# Nanobody swaps against a Burkholderia DUF7693 domain-containing protein

Target, a DUF7693 domain-containing protein from Burkholderia: MVIAAAEVVEILRQSLNGDVAVKLVGDIHWRNVGSGNVEFTFGDWRITFFNDAGELDYVDHAIAPDGRRASFDDWAGPTGYGRDPIDLLSTWEQCELSDLLERLSPSA

Starting nanobody, numbered sequentially along the chain: QVQLVETGGGLVQPGGSLRLSCTASGFTGPPKYDTWYRQAPGKQRELVAVIASIDDETNYTDSVRGRFTISRDNTKNMVYLQMNSLKPEDTAVYYCNVHGTSSWGQGTQVTVSS

The two are predicted to dock like this:
């Protein structure tokens, strides 16, 4: 079964509440990526965001703890009218998430 | 290159008012939202206010709701924060941010003390 965008939104919201730990995967800070995908863990989830020159754009894909996967194309669909998890967040939540991702450093 | 310049900070007594201004340049497209953050010494920066580009919807952190007003003048590429009924707990460096960018300005110091 494909991961619904709402499932990802719930994990993102839990991270903003402090209920789920977030860690950067790899060794490049969000601010230093330029443009490209950046992977994080949100508890047992793996979530990859597209960073567009420093801006949080969309969720490129997610992997649930049970192994289910979904990508941006699954949520947007072939017409692009669907909404990815970032589109479902409020503006306040998008701002908080951007700030969270930008503050994380590579694990020691 | 995105550049942000905050102005309007200063020293005020409790109960006073200040109007902060933000000028932004170097963007390649219209921002989705404009924000004000603040950071007190030794603390993590916190989101204070946001205004959405599409409908001008605003939101605020609870401690400033009813006292602070974010606004935008799109013709001048300006964002403002009107701060009323200032309290010592509002003392911080204030930063604007537009479009969710990773670029930050130097900020403007607001000090509220008797």
């Amino acid at each position: 079964m494909v991961i619904a965008a709402a499932e990802v939104v719930e994990i993102l919201r839990q991270s903003l509440n402090g209920d789920v730990a977030v860690k950067l995967v790899g060794d490049i800070h969000w601010r230093n990526v330029g443009s490209g995908n950046v992977e994080f863990t949100f508890g047992d989830w793996r979530i990859t965001f597209f960073n567009d020159a420093g801006e949080l754009d969309y969720v490129d894909h997610a992997i649930a703890p049970d192994g289910r996967r979904a990508s941006f194309d699954d949520w947007a669909g072939p017409t692009g009218y669907g909404r990815d998890p970032i589109d479902l967040l409020s503006t306040w939540e998008q701002c908080e998430l951007s700030d969270l991702l930008e503050r994380l450093s590579p694990s020691a | 290159q995105v550049q942000l310049v905050e102005t309007g900070g200063g020293l005020v007594q409790p109960g006073g008012s200040l109007r902060l201004s933000c000028t932004a340049s170097g963007f390649t497209g219209p921002p989705k939202y404009d924000t004000w953050y603040r950071q007190a010494p030794g603390k993590q920066r916190e989101l204070v206010a946001v205004i959405a580009s599409i409908d001008d919807e605003t939101n605020y952190t609870d401690s400033v709701r009813g006292r602070f007003t974010i606004s935008r003048d799109n013709t001048k590429n300006m964002v403002y924060l009107q701060m009323n009924s200032l309290k010592p707990e509002d003392t911080a460096v204030y930063y604007c941010n537009v479009h969710g960018t990773s670029s930050w300005g130097q900020g403007t110091q607001v000090t509220v003390s008797s």

Every structure and outcome here was computed, and none was measured in an assay.

## Glutamine at 32, tyrosine at 99

The first candidate had glutamine in place of Lys32 (CDR1) and tyrosine in place of His99 (CDR3). The predicted outcome was a large loss of affinity. In the starting design, Lys32 hydrogen-bonded to the target's Gln94, and His99 both hydrogen-bonded to and lay against its Glu55. The candidate had no reliable pose, so neither swap could be singled out.

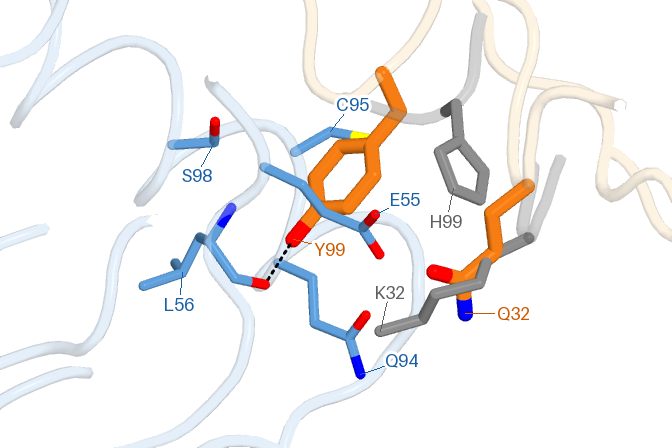
Glutamine in place of Lys32 and tyrosine in place of His99 near target Glu55 and Gln94, with old side chains gray, new ones orange and target residues blue. These views use one predicted model apiece and draw its polar contacts as dashes; only those that persist from model to model count as bonds in the text.

## Glutamate at 32, isoleucine at 50

Glutamate in place of Lys32, with isoleucine in place of Val50 (CDR2), greatly weakened predicted binding. Val50 had rested on Trp92 and Cys95 in a target helix. One swap reversed a charge and the other added bulk, but no dependable complex emerged to show which mattered.

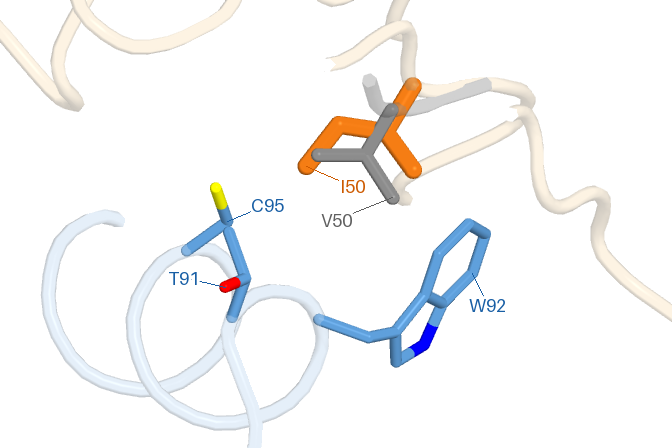
Isoleucine in place of Val50, with target Thr91, Trp92 and Cys95.

## Asparagine at 50

On this prediction, asparagine in place of Val50 would make binding weaker. Asn50 kept the contact with target Trp92 and hydrogen-bonded to both the backbone and side chain of Thr91, but lost Cys95. Binder Thr35 and Tyr37 also lost their contacts with Cys95, and binder Gln44 came off target Arg103. Burying an amide costs it its water, and the new bonds apparently did not repay that and the lost contacts.

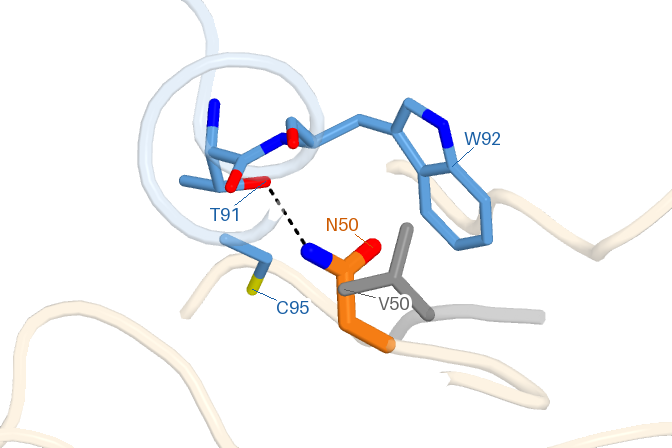
Asparagine in place of Val50, with target Thr91, Trp92 and Cys95.

## Serine at 32, tyrosine at 35

With serine in place of Lys32 and tyrosine in place of Thr35, both in CDR1, the nanobody ended up a much weaker predicted binder. No trustworthy pose was found. Serine might have been too short to reach target Gln94, or tyrosine too large for the spot where Thr35 met target Cys95.

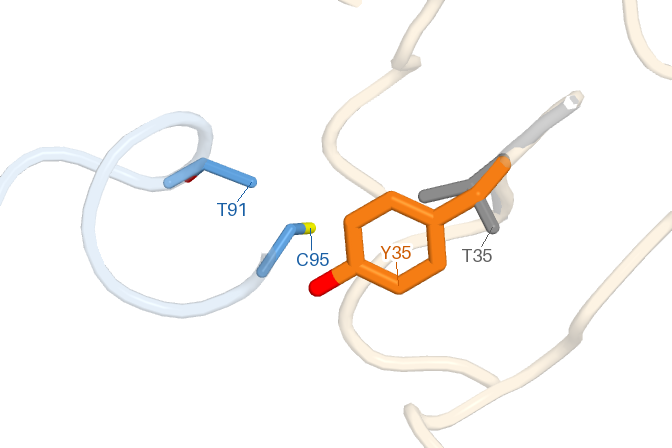
Tyrosine in place of Thr35, laid onto the earlier design's pose beside target Thr91 and Cys95.

## Phenylalanine at 32, lysine at 35

Phenylalanine in place of Lys32 plus lysine in place of Thr35, set against the incumbent, left the incumbent far ahead in predicted binding. The pose was again uncertain. Phenylalanine's ring could not supply the hydrogen bond to target Gln94, and lysine brought a long, charged chain to the position beside target Cys95. Either could have hurt.

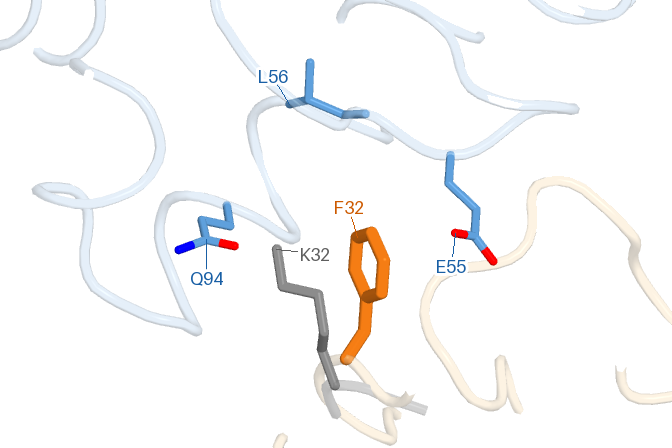
Phenylalanine in place of Lys32, laid onto the earlier design's pose near target Glu55, Leu56 and Gln94.

## Tryptophan at 33

This candidate carried tryptophan in place of Tyr33 in CDR1. The prediction was essentially no change in affinity. Tyrosine had lain on target Thr91 and Cys95, and the larger indole reached Gln94 as well, while binder Gln44 lost touch with target Arg103. There was room for the bigger ring but no clear gain, so the starting design remained the incumbent.

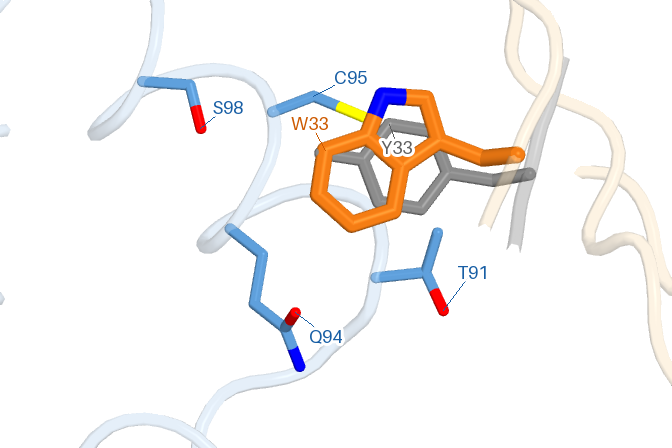
Tryptophan in place of Tyr33, with target Thr91, Gln94, Cys95 and Ser98.

## Glutamine at 101

Glutamine in place of Thr101 in CDR3 had little effect on predicted binding and was not kept. Threonine had only grazed target Gly54, and glutamine found no lasting partner. Binder Tyr37 traded its hydrogen bond to the backbone of target Cys95 for one to Asp99, while binder Thr35 and Gln44 lost their packing. Those contacts had also vanished with Asn50, so their loss alone probably did not explain that earlier decline.

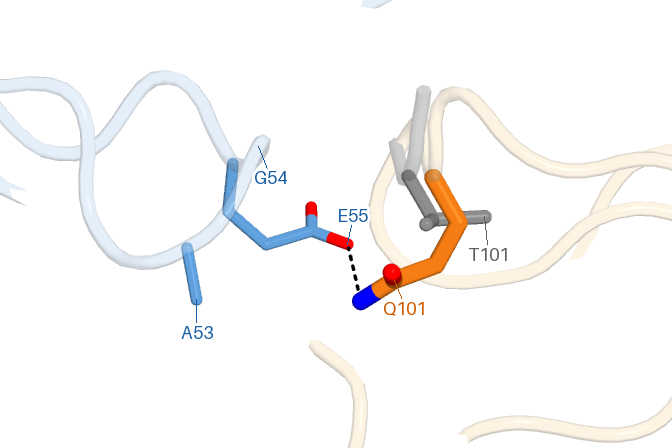
Glutamine in place of Thr101, with target Ala53, Gly54 and Glu55.

## Threonine at 50, glutamate at 100

Threonine in place of Val50, together with glutamate in place of Gly100 (CDR3), would make binding much weaker by this prediction. The complex could not be placed with confidence. Threonine put a hydroxyl where valine had met target Trp92 and Cys95. Gly100 had skimmed target Gly54, Glu55 and Ser98, so glutamate might also have been repelled by Glu55.

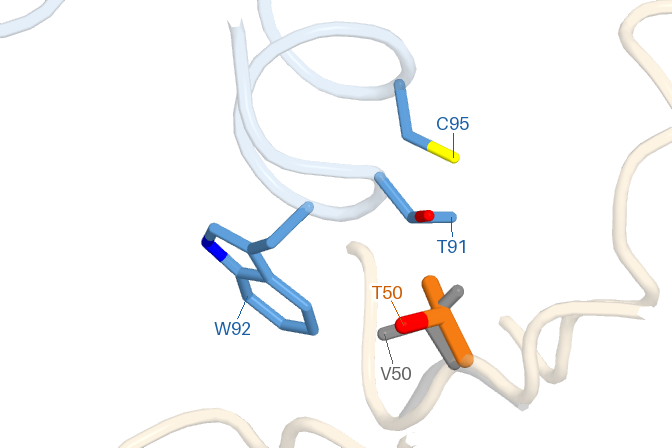
Threonine in place of Val50, with target Thr91, Trp92 and Cys95.

## Tryptophan at 33, threonine at 52

Given tryptophan in place of Tyr33 and threonine in place of Ala52 (CDR2), the nanobody came out a stronger predicted binder. Trp33 again covered target Thr91, Gln94 and Cys95. Alanine had hardly reached Thr91, whereas the branched threonine sat against it, and binder Leu47 gained contact with target Glu96.

Since Trp33 alone had been neutral, Thr52 likely made the difference by filling a small gap, though it might have needed the tryptophan alongside. This candidate became the incumbent.

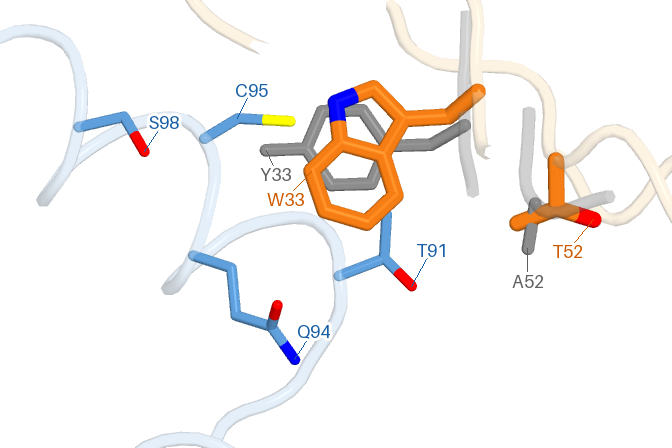
Tryptophan in place of Tyr33 and threonine in place of Ala52, with target Thr91, Gln94, Cys95 and Ser98.

## Tyrosine at 50

Tyrosine in place of Val50, compared with the new incumbent, gave the incumbent a wide advantage in predicted binding. Val50 had been resting on target Trp92, and with tyrosine no credible pose remained. This lone swap suggested there was too little room for an aromatic ring.

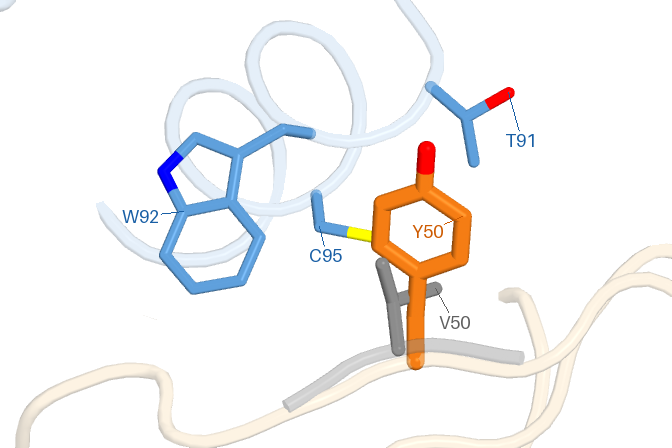
Tyrosine in place of Val50, with target Thr91, Trp92 and Cys95.

## Phenylalanine at 50, asparagine at 99

Next came phenylalanine in place of Val50 and asparagine in place of His99. The predicted result was a steep loss of affinity, with no settled pose. His99 only brushed target Glu55 in this incumbent. The tyrosine result made a ring crowding target Trp92 the likelier culprit, although the swaps were not separated.

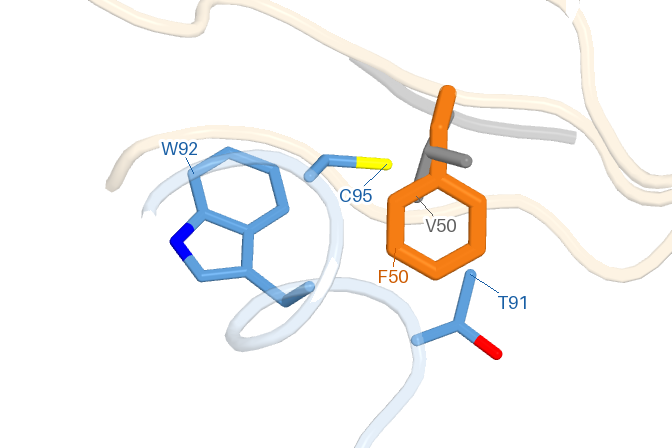
Phenylalanine in place of Val50, with target Thr91, Trp92 and Cys95.

## Isoleucine at 50

Isoleucine in place of Val50, this time alone, weakened predicted binding. It touched target Thr91 and Cys95 as well as Trp92, so the contacts did not explain the loss. Perhaps even one extra carbon strained the fit against the helix.

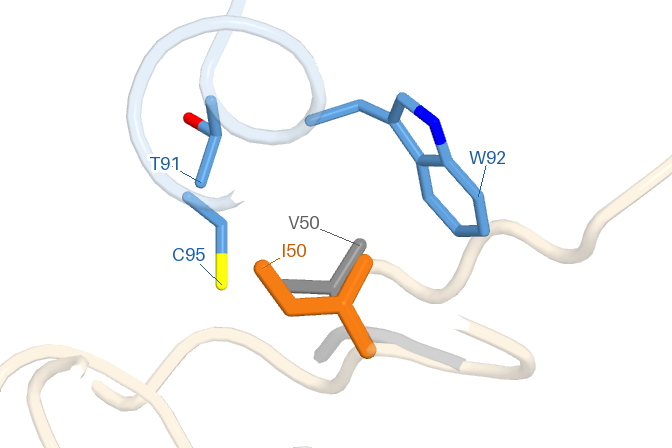
Isoleucine in place of Val50, with target Thr91, Trp92 and Cys95.

## Asparagine at 50, tyrosine at 101

By this prediction, asparagine in place of Val50 with tyrosine in place of Thr101 would make binding far weaker. Asn50 stayed on target Trp92 but lacked its earlier hydrogen bonds to Thr91, and binder Leu47 lost target Glu96. Tyr101 merely skimmed target Ala53, as threonine had skimmed Gly54. An unsatisfied amide at 50 was a plausible cause, but tyrosine's share was unknown.

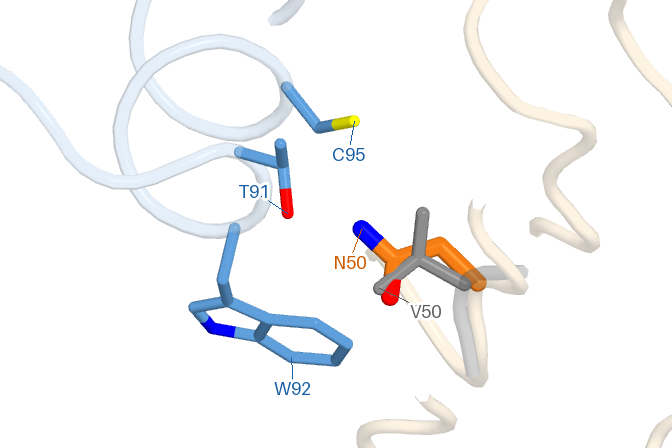
Asparagine in place of Val50, with target Thr91, Trp92 and Cys95.

## Phenylalanine at 33, serine at 59

With phenylalanine in place of Trp33 and serine in place of Asn59 (CDR2), the nanobody ended up a weaker predicted binder. Phe33 kept target Thr91 and Cys95 but fell short of Gln94. Ser59 touched target Trp92 as asparagine had, and binder Val50 regained Cys95. Both swaps shrank a side chain, so thinner coverage of the helix at either position might have been responsible.

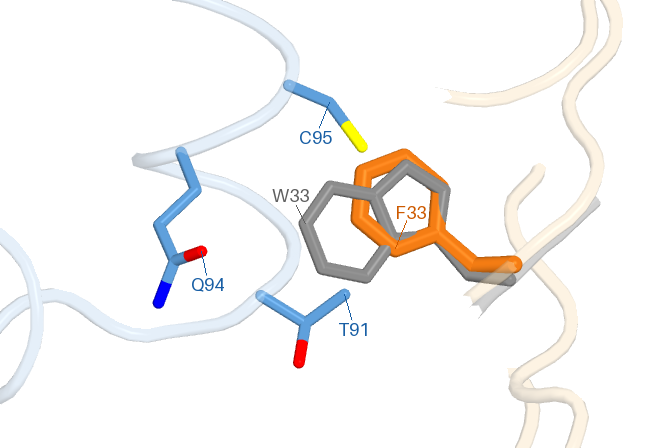
Phenylalanine in place of Trp33, with target Thr91, Gln94 and Cys95.

## Serine at 100

Serine in place of Gly100, weighed against the incumbent, took the advantage in predicted binding. Glycine had held no steady contact in that design, while serine settled against target Gly54 and Glu55, where a loop meets a strand. A small, uncharged side chain seemed to fill the space and might also have steadied CDR3. This candidate became the incumbent.

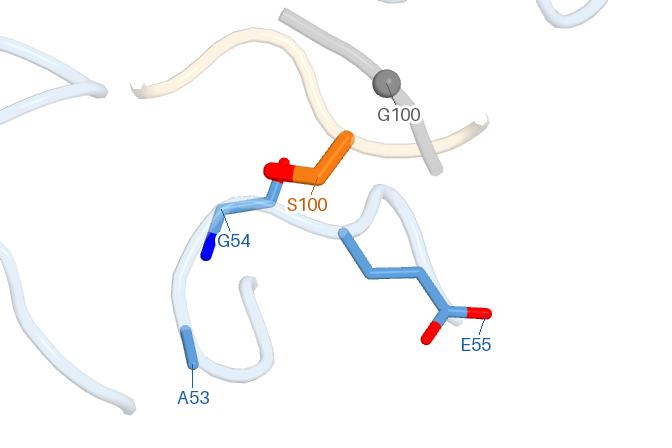
Serine in place of Gly100, with target Ala53, Gly54 and Glu55.

## Asparagine at 99, threonine at 102

This candidate combined asparagine in place of His99 with threonine in place of Ser102, both in CDR3. The predicted outcome was a gain of affinity. His99 had simply leaned on target Glu55, and Asn99 added a hydrogen bond, as suits an amide facing a carboxylate. Ser102 had made only glancing contact with target Arg31, Ala53 and Gly54. Thr102 nestled against target Arg31, Gly54 and Glu102 and formed a backbone-to-backbone hydrogen bond with Gly54.

Binder Trp104, in the framework, also gained a hydrogen bond to target Glu102. CDR3 appeared better seated, though the credit could not be divided, and both swaps passed into the new incumbent.

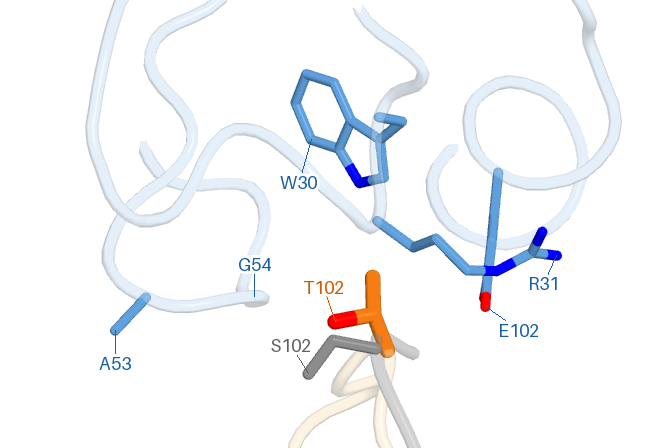
Threonine in place of Ser102, with target Arg31, Gly54 and Glu102.

## Methionine at 34, glutamine at 101

Methionine in place of Asp34 (CDR1) with glutamine in place of Thr101 left predicted binding about the same. Neither residue at 34 held a contact with the target. Gln101 lay against target Glu55, where threonine had only brushed that residue and its surroundings, but this brought no clear benefit. The incumbent stayed.

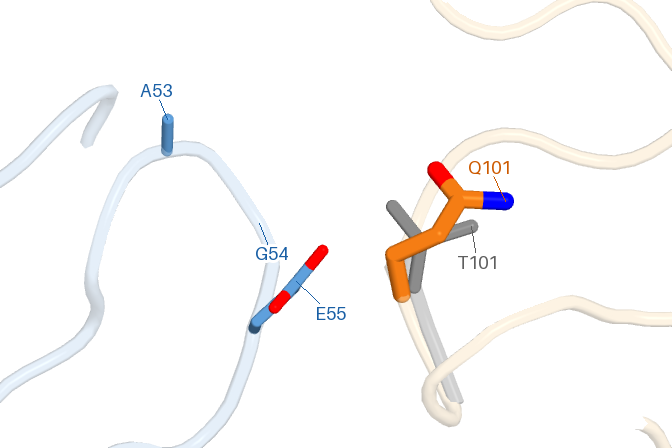
Glutamine in place of Thr101, with target Ala53, Gly54 and Glu55.

## What the predictions favored for this target

The best design carried Trp33, Thr52, Asn99, Ser100 and Thr102. It had a confidently modelled interface and was predicted to bind far better than the start.

Its sequence: QVQLVETGGGLVQPGGSLRLSCTASGFTGPPKWDTWYRQAPGKQRELVAVITSIDDETNYTDSVRGRFTISRDNTKNMVYLQMNSLKPEDTAVYYCNVNSTTSWGQGTQVTVSS

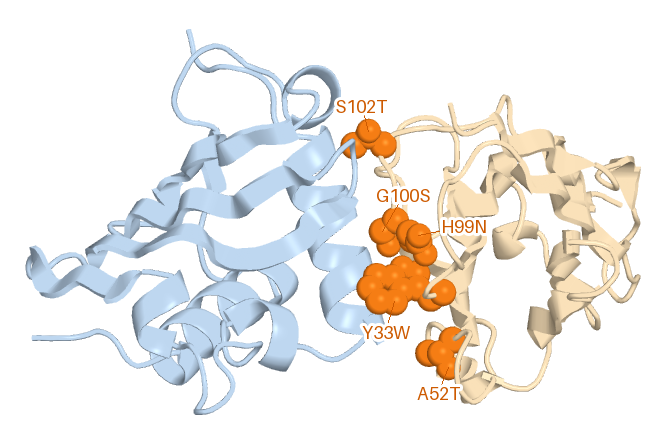
The whole final complex, with the target pale blue, the binder pale orange and side chains that differ from the start as orange spheres.

The predictions favored close packing on the target helix around Thr91, Trp92 and Cys95. That meant a large aromatic at binder position 33, a small branched threonine at 52 and valine at 50, with binder Leu47, Asn59 and Thr61 also meeting Trp92. Framework residues, never varied, held the rest of the helix: binder Tyr37 hydrogen-bonded to the backbone of target Cys95, Arg45 formed salt bridges with target Asp99 and Glu102, Gln44 lay on target Arg103, and Trp104 hydrogen-bonded to target Glu102.

Around target Gly54 and Glu55, the predictions favored compact, neutral polar residues in CDR3: Asn99, Ser100 and Thr102, although Ser100's own contacts did not persist in the final model. Binder Lys32 ended in a salt bridge with target Glu55, which argued for a positive charge there. Binder positions 34 and 101 offered little in the swaps tried.

The clearest thing to avoid was replacing the binder's Val50, since larger and more polar residues alike lowered predicted binding, even when they added contacts. Replacing Lys32, enlarging Thr35, or putting tyrosine at 99 or glutamate at 100 also accompanied large predicted losses, but only in paired swaps, so those warnings were less certain.